# Shaping a nanobody against Darcynin 1

Our target is Darcynin 1, from Cytophagales: MYTIFVLYQALPAWLSLSRSQREAFFDRKTTPLFARFEQEVQVRLFDAEAFHARFSDVMMISCNDLNQYYVFMEALRDTELFSKPYIEVKEVIVTRENGFKPFGKVGG

Our starting binder is this nanobody, numbered sequentially along its chain: EVQLVESGGGLVQPGRSLTLSCAASGFTFSKFFAGWYRQAPGKQRELVAAIKSDVTYYADSVKGRFTISRDNAKNSIYLQMNSLRPEDTALYYCAAFSYSRNKRYWGQGTQVTVSS

In silico complex, binder last:
């Protein structure tokens, strides 16, 4: 299983929205998209603003097939998250969950 | 304990209607993205319709025929399925997701079969 961490910064256009406007966008655009891909990817969202200076949030994406991650990200890039834009991706970290367990200790 | 209980499935002729119901216990539907998924034989499960805060979503294949609604007093959602077609034959699952709380709840499913 792959776990992808997308580190991103909320941008001024997003931060200038009211709480109700942010909720409306999340409910109308983001959540339906996540739900549409629920069988292909599992998305978890984390607030990182209090801990990190470079990015405000983490999107953790779990999938068994990187092609499904690719299709999901293409659909996400078609939203106002990227076109307005509301966010800027700072880093994408691709990992394999428990990838070292089959190989034992390395160098040690 | 969280539970989602679907009802209203059955065998119907093409062109007829059914109403599916899903009642929740252990959590409040209105705080969740709530909806219906279906899985036809040999296919992957797909999102059919969903609702949150009066915002609705419909798959293109069901637009104009299916209507989702929510009754907060009964902590329930409904799927009105009109003009049913054989292609709508599937196991229909109620689901409730909160991506901000990282919660995902599924029902056991109710069978809808559309045939002559």
């Amino acid at each position: 299983m792959y776990t992808i961490f997308v580190l991103y910064q909320a941008l001024p256009a997003w931060l200038s929205l009211s709480r109700s406007q942010r909720e409306a966008f999340f409910d109308r655009k983001t959540t339906p998209l996540f739900a549409r891909f629920e069988q292909e990817v599992q998305v978890r969202l984390f607030d990182a603003e209090a801990f990190h200076a470079r990015f405000s949030d983490v999107m953790m994406i779990s999938c068994n097939d990187l092609n499904q991650y690719y299709v999901f990200m293409e659909a996400l890039r078609d939203t106002e998250l990227f076109s307005k834009p509301y966010i800027e991706v700072k880093e994408v970290i691709v990992t394999r969950e428990n990838g070292f367990k089959p190989f034992g200790k390395v160098g040690g | 304990e969280v539970q989602l209980v679907e009802s209203g499935g059955g065998l119907v002729q093409p062109g007829r209607s059914l109403t599916l119901s899903c009642a929740a216990s252990g959590f409040t539907f209105s705080k969740f993205f709530a909806g219906w998924y279906r899985q036809a034989p040999g296919k992957q499960r797909e999102l059919v319709a969903a609702i949150k805060s009066d915002v609705t979503y419909y798959a293109d294949s069901v637009k104009g025929r299916f209507t989702i609604s929510r009754d907060n007093a009964k902590n329930s959602i409904y799927l009105q399925m009109n003009s049913l077609r054989p292609e709508d034959t599937a196991l229909y699952y109620c689901a409730a997701f909160s991506y901000s709380r990282n919660k995902r709840y599924w029902g056991q499913g109710t069978q809808v079969t559309v045939s002559s």

All the structures and effects here come from computation, not from experiment.

## CDR1, CDR3 and the target's helix

We begin in the binder's CDR1 loop with Phe33Ser, which is predicted to diminish binding sharply. The phenylalanine lies against Thr31, Pro32 and Ala35 on a target helix, and with serine the binder has no reliable placement. A small, polar side chain probably cannot cover that patch, so we keep the starting design.

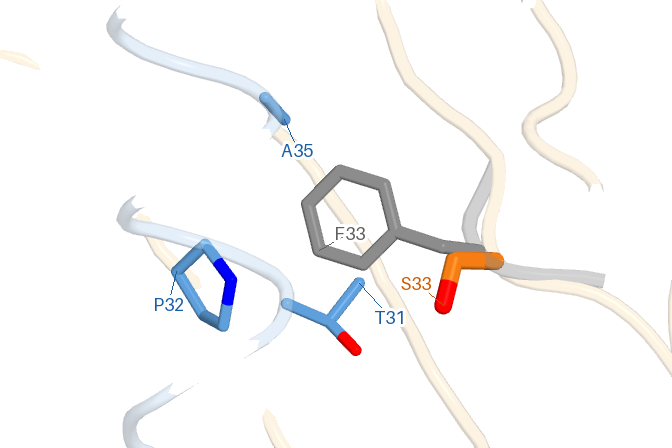
Phe33Ser is overlaid on the earlier pose, with the old side chain gray, the new one orange, and target Thr31, Pro32 and Ala35 blue. Here and below, any dashes link polar atoms that lie close in one sampled model; a bond that most other predictions lack is treated as absent in the text.

Lys103Leu, in CDR3, is predicted to boost binding and gives us the best design so far. Neither side chain stays in touch with the target, and binder Arg104 even loses a hydrogen bond to target Gln42. The contacts do not explain this gain.

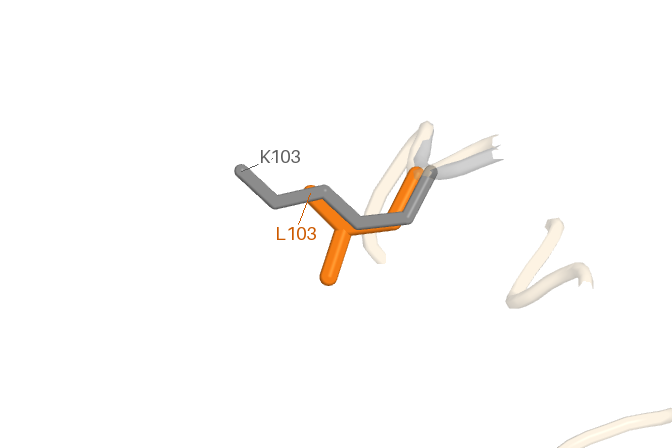
Lys103Leu is shown with no target residue near enough to draw.

Now take Tyr99Arg, in the same loop: it greatly diminishes predicted binding. The tyrosine rests against target Thr31 and Phe34 and hydrogen-bonds to the backbone of target Ala35. Arginine leaves the complex uncertain, perhaps because a flexible, charged chain is a poor substitute for a ring on this partly nonpolar surface.

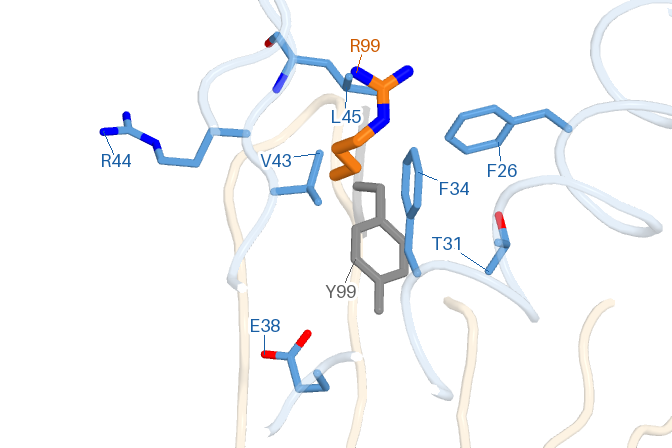
Tyr99Arg is overlaid on the earlier pose, near target Thr31, Phe34 and Glu38.

## CDR3 and the target's strand

Together, Phe29Leu/Asn102Gly are predicted to boost binding greatly, and we carry both forward. Binder position 29, in CDR1, makes no lasting target contact either way. In CDR3, Asn102 lies against target Arg44 and hydrogen-bonds to the backbone of target Leu45, whereas glycine only grazes that arginine.

But notice what happens elsewhere. Binder Tyr99 gains contact with target Val43 and a backbone-to-backbone hydrogen bond with target Leu45, while binder Tyr57 meets target Pro32. Glycine may let the loop settle along the strand, although we cannot separate the two changes.

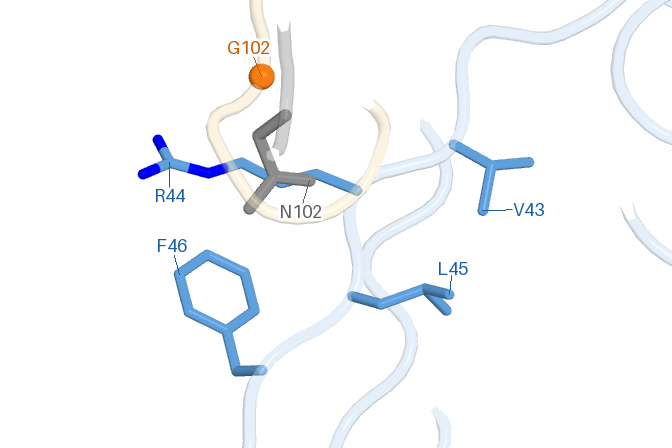
Asn102Gly is shown beside target Val43, Arg44, Leu45 and Phe46.

On this new background, Tyr99Arg is again predicted to diminish binding severely. The tyrosine now spans the target's helix, at Thr31, Phe34 and Ala35, and its strand, at Val43 and Leu45. Arginine could in principle make the same backbone-to-backbone bond, yet no convincing complex emerges, which suggests that the side chain itself matters.

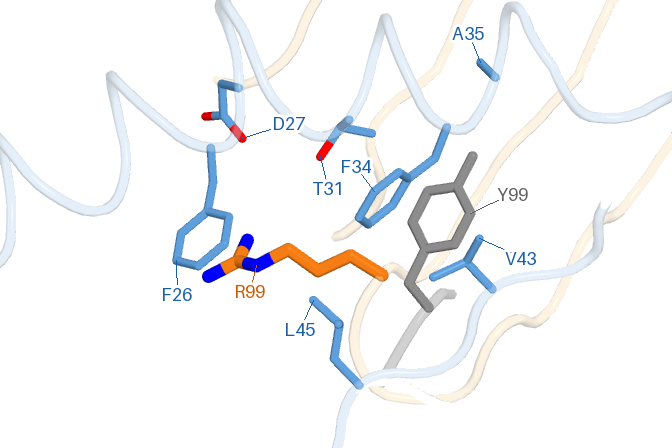
Tyr99Arg is shown among target Thr31, Phe34, Ala35, Val43 and Leu45.

With Tyr99Glu/Arg104Lys, predicted binding diminishes steeply. Besides removing the ring, this variant replaces a CDR3 arginine that forms a salt bridge with target Glu38, leans on target Gln42 and hydrogen-bonds to the backbone of target Val43. Lysine keeps the charge but lacks arginine's broad, flat hydrogen-bonding group. The binder's position becomes unclear, and either change could be responsible.

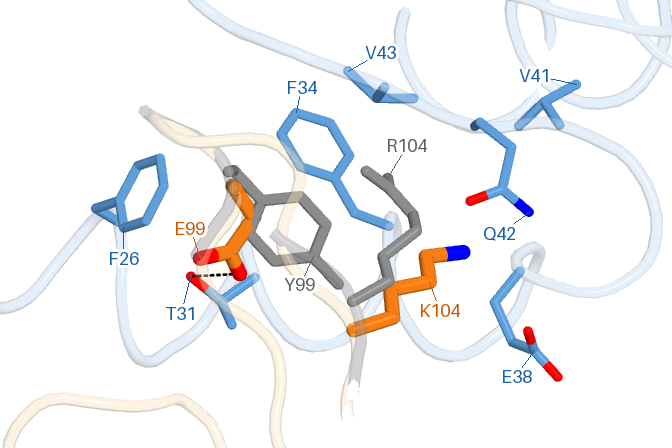
Tyr99Glu/Arg104Lys is shown with target Thr31, Phe34, Glu38, Gln42 and Val43.

Arg104Leu, on its own, is predicted to diminish binding by a wide margin. Leucine can neither pair with target Glu38 nor offer a side-chain hydrogen bond to target Val43, and no dependable arrangement is found. We can infer that the arginine's polar contacts help anchor the loop.

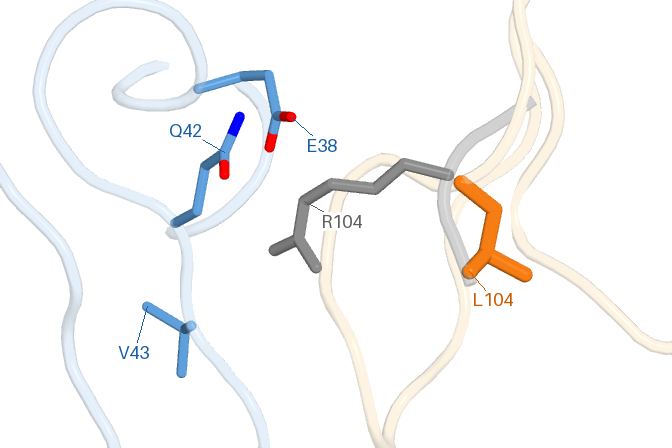
Arg104Leu is overlaid on the earlier pose, beside target Glu38, Gln42 and Val43.

## Along the helix, from target Asp27 to Glu38

Back in CDR1, Phe33His leaves predicted binding about the same. Histidine gives up target Pro32 and Ala35, but touches target Phe26 and Thr31 and hydrogen-bonds to target Asp27 and Thr31. Binder Arg104 also gains packing against target Glu38. This looks like an even trade of nonpolar contact for polar contact, and we do not carry it forward.

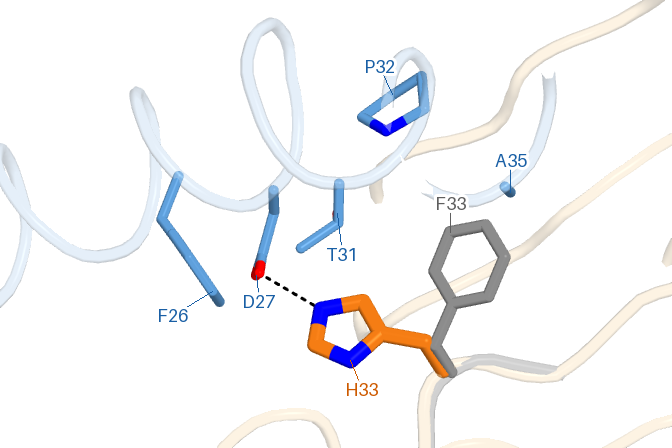
Phe33His is shown with target Phe26, Asp27, Thr31, Pro32 and Ala35.

The CDR1 pair Lys31Asp/Phe33Leu is predicted to boost binding, and this variant becomes the best design so far. Leucine keeps the ring's contacts with target Thr31 and Ala35, though not Pro32. Binder Ser53 gains a hydrogen bond to target Asp27, while binder Tyr57 loses contact with target Arg36. Binder position 31 has no stable contact before or after, but its reversed charge could act indirectly, so the credit stays with the pair.

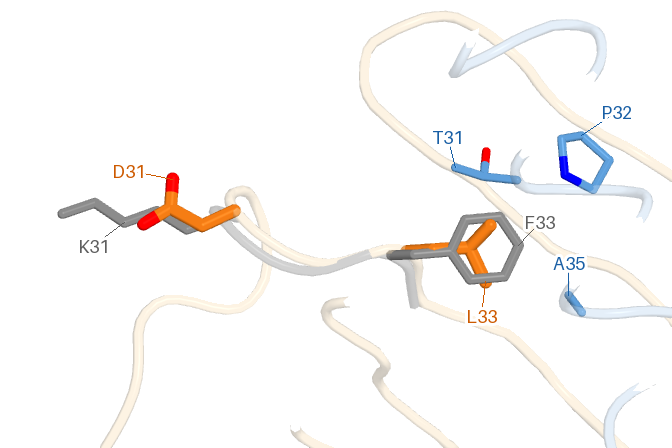
Lys31Asp/Phe33Leu is shown with target Thr31, Pro32 and Ala35.

Next comes Phe97Tyr/Arg104Tyr, which strongly diminishes predicted binding. Both original CDR3 residues engage target Glu38, the phenylalanine by packing and the arginine by charge. With the two tyrosines, the complex cannot be modelled reliably. Losing the arginine may be enough to explain that, so we learn little about the added hydroxyl at binder position 97.

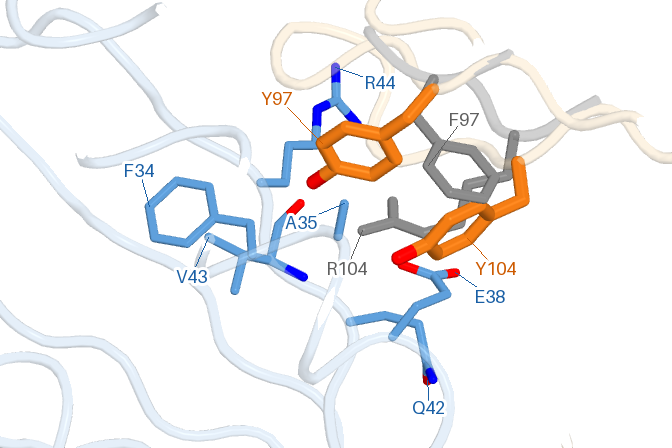
Phe97Tyr/Arg104Tyr is overlaid on the earlier pose, near target Glu38, Gln42 and Val43.

The single change Phe97Asn is predicted to diminish binding drastically. The ring's contact with target Glu38 looks modest, yet with asparagine the binder finds no settled position. Remember that glutamate has a nonpolar stem: the ring may cover it, or support CDR3, in a way that a small amide cannot.

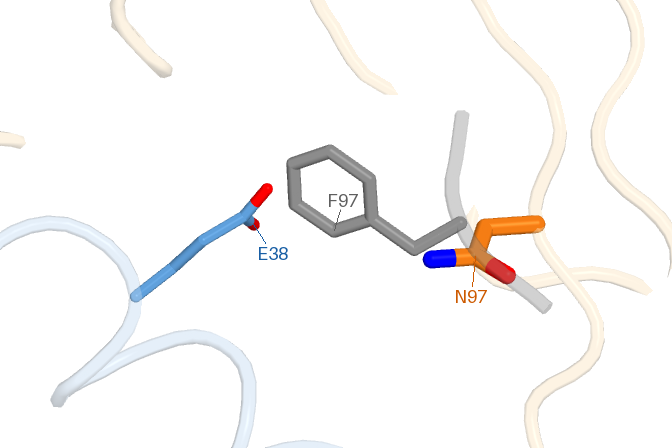
Phe97Asn is shown next to target Glu38.

Over in CDR2, Lys52His makes little difference to predicted binding. The lysine lies against target Asp27 and forms a salt bridge with it. Histidine instead touches target Phe26, Asp27 and Thr31, hydrogen-bonding to the latter two. These contacts plausibly make up for the lost charge pair, and the lysine stays.

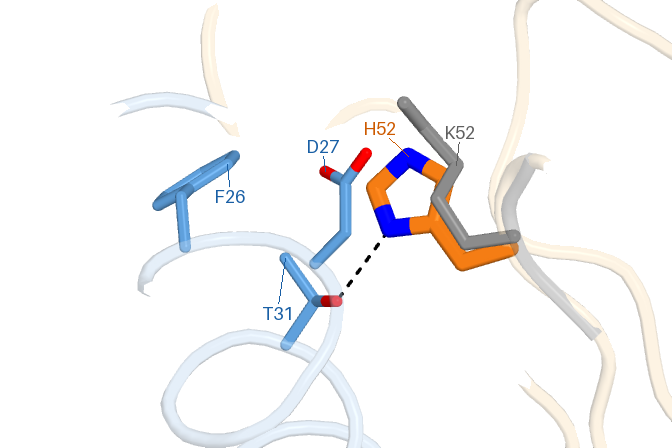
Lys52His is shown with target Phe26, Asp27 and Thr31.

For Phe97Arg/Ser98Asn, predicted binding is heavily diminished. You might expect arginine to pair with target Glu38, where the ring sits, but no trustworthy complex results. Binder Ser98 has no regular target contact, so the missing ring is the likelier cause, though this variant does not isolate it.

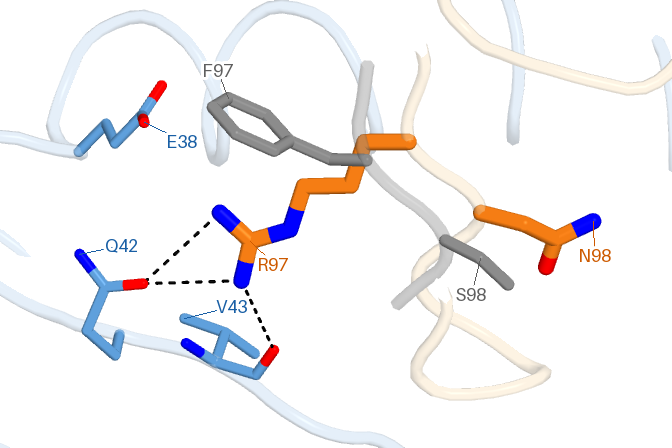
Phe97Arg/Ser98Asn is shown near target Glu38, Gln42 and Val43.

## Binder position 33 and the middle of CDR3

Leu33Pro/Arg101Leu is predicted to diminish binding greatly. Binder Leu33 covers target Thr31 and Ala35, while binder Arg101 only brushes target Arg44, and the new residues cannot be placed with any certainty. Proline restricts the backbone and may distort CDR1, although the CDR3 change could also contribute.

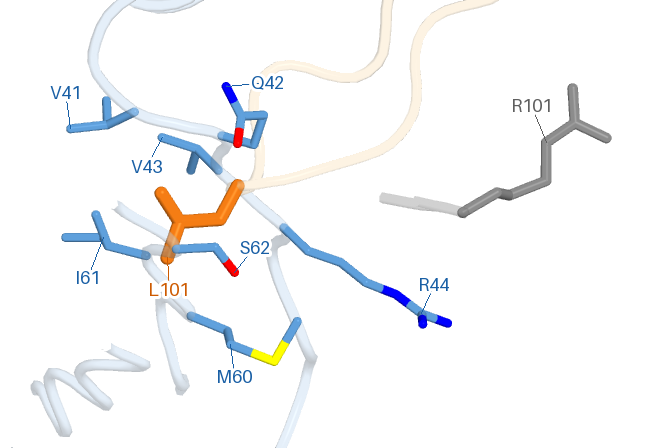
Arg101Leu is overlaid on the earlier pose, near target Gln42, Val43 and Arg44.

Leu33Trp/Tyr99Asp also diminishes predicted binding sharply, leaving the bound arrangement unresolved. Tryptophan might crowd target Thr31 and Ala35. The stronger suspect is the short, charged aspartate, which cannot reach from helix to strand as tyrosine does, since every variant lacking that tyrosine has fared badly.

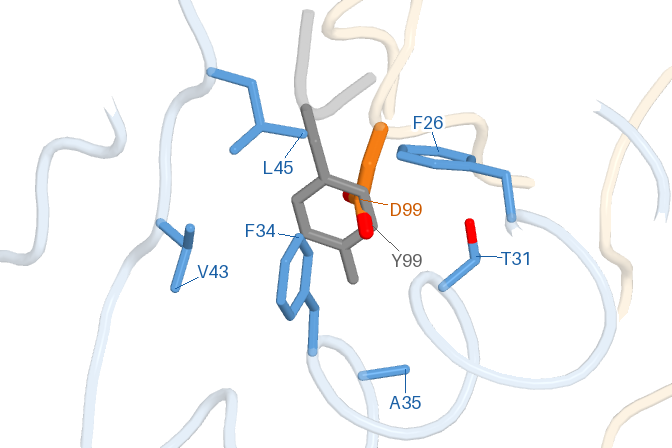
Tyr99Asp is shown among target Thr31, Phe34, Ala35, Val43 and Leu45.

With Leu33Tyr/Ser98Asn, predicted binding holds roughly level, and neither change is kept. Tyrosine adds target Pro32 to leucine's contacts, and binder Tyr57 regains target Arg36. Against that, hydrogen bonds disappear between binder Arg45 and target Gln39, and between binder Ser53 and target Asp27. Binder Asn98, like the serine, makes no lasting contact, and its tolerance here points again to Phe97Arg in the earlier pair.

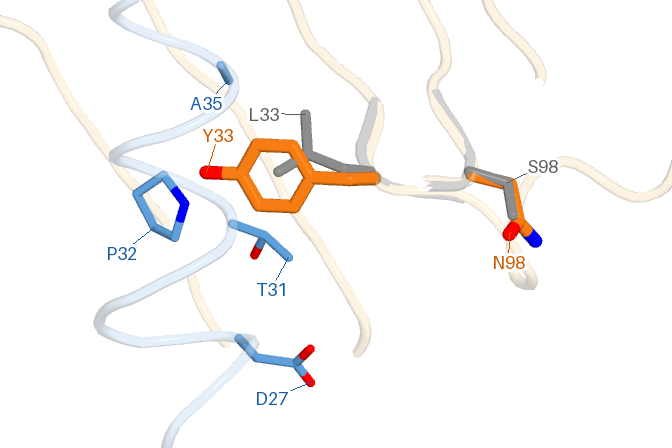
Leu33Tyr/Ser98Asn is shown with target Asp27, Thr31, Pro32 and Ala35.

Leu33Tyr/Ser100Thr leaves predicted binding essentially unchanged, so the best design so far stands. Tyrosine again covers target Thr31, Pro32 and Ala35, and the same hydrogen bonds are lost, perhaps cancelling the extra packing. At binder position 100, threonine skims target Arg44 and Leu45 just as serine does.

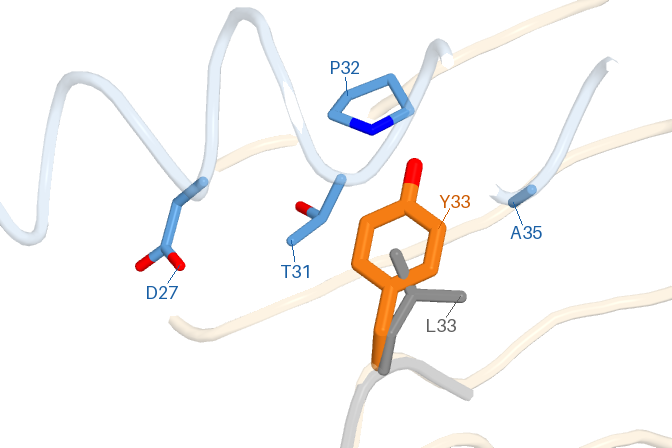
Leu33Tyr is shown beside target Asp27, Thr31, Pro32 and Ala35.

Within CDR3, Ser100Gln/Gly102Trp is predicted to diminish binding severely. The original residues hardly reach the target. Now glutamine meets target Phe26, while tryptophan lies against target Arg44 and Phe46 and hydrogen-bonds to the backbone of target Leu45. Binder Arg104 gains a hydrogen bond to target Gln42, and binder Arg45 loses its bond to target Gln39. These contacts do not account for so large a loss, though bulky residues may strain the loop.

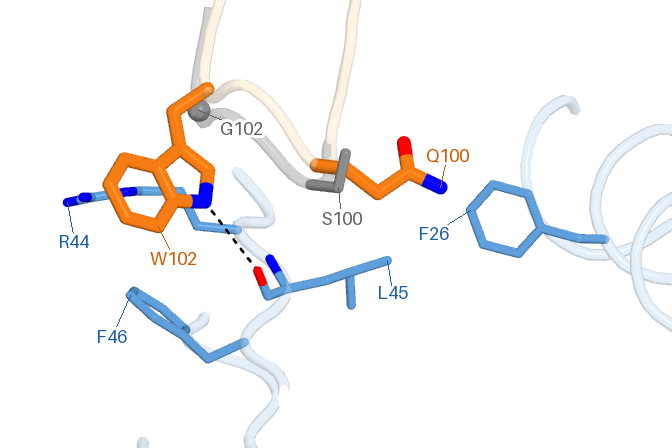
Ser100Gln/Gly102Trp is shown with target Phe26, Arg44, Leu45 and Phe46.

## The whole interface

Our best design overall carries Phe29Leu/Lys31Asp/Phe33Leu/Asn102Gly/Lys103Leu and is predicted to bind far better than the start, with a confidently modelled interface.

Here is its sequence: EVQLVESGGGLVQPGRSLTLSCAASGFTLSDFLAGWYRQAPGKQRELVAAIKSDVTYYADSVKGRFTISRDNAKNSIYLQMNSLRPEDTALYYCAAFSYSRGLRYWGQGTQVTVSS

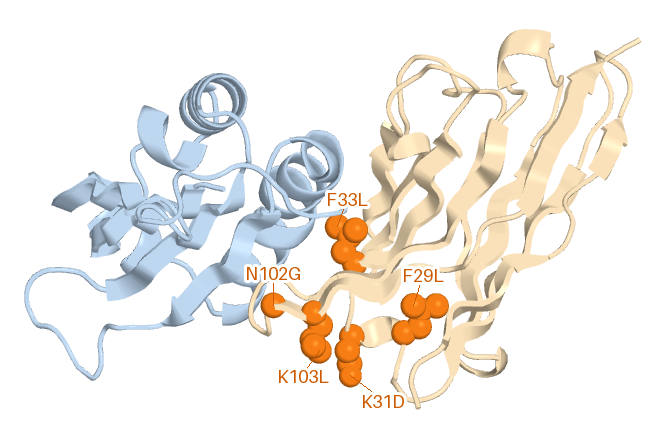
The final complex shows the target in pale blue, the binder in pale orange, and side chains that differ from the start as orange spheres.

So what does this target want from a binder? The predictions favor a CDR3 with tyrosine at 99 to span helix and strand, a phenylalanine ring at 97 against target Glu38, and arginine at 104 to link that glutamate with the backbone of target Val43. They also favor leucine at binder position 103 and glycine at 102, the latter introduced together with Leu29.

At binder position 33, they favor enough side chain to cover the helix around target Thr31. Leucine, accompanied by binder Asp31, serves in the best design, and phenylalanine, histidine and tyrosine are all accommodated. Binder position 52 suits a polar partner for target Asp27, either lysine or histidine. The binder's framework residues Tyr37, Gln44, Arg45, Leu47 and Trp106 also line the helix, although no variant tests them.

The predictions argue against replacing binder Phe97, Tyr99 or Arg104, against serine and possibly proline at 33, and against enlarging 100 and 102 together, even when that adds contacts.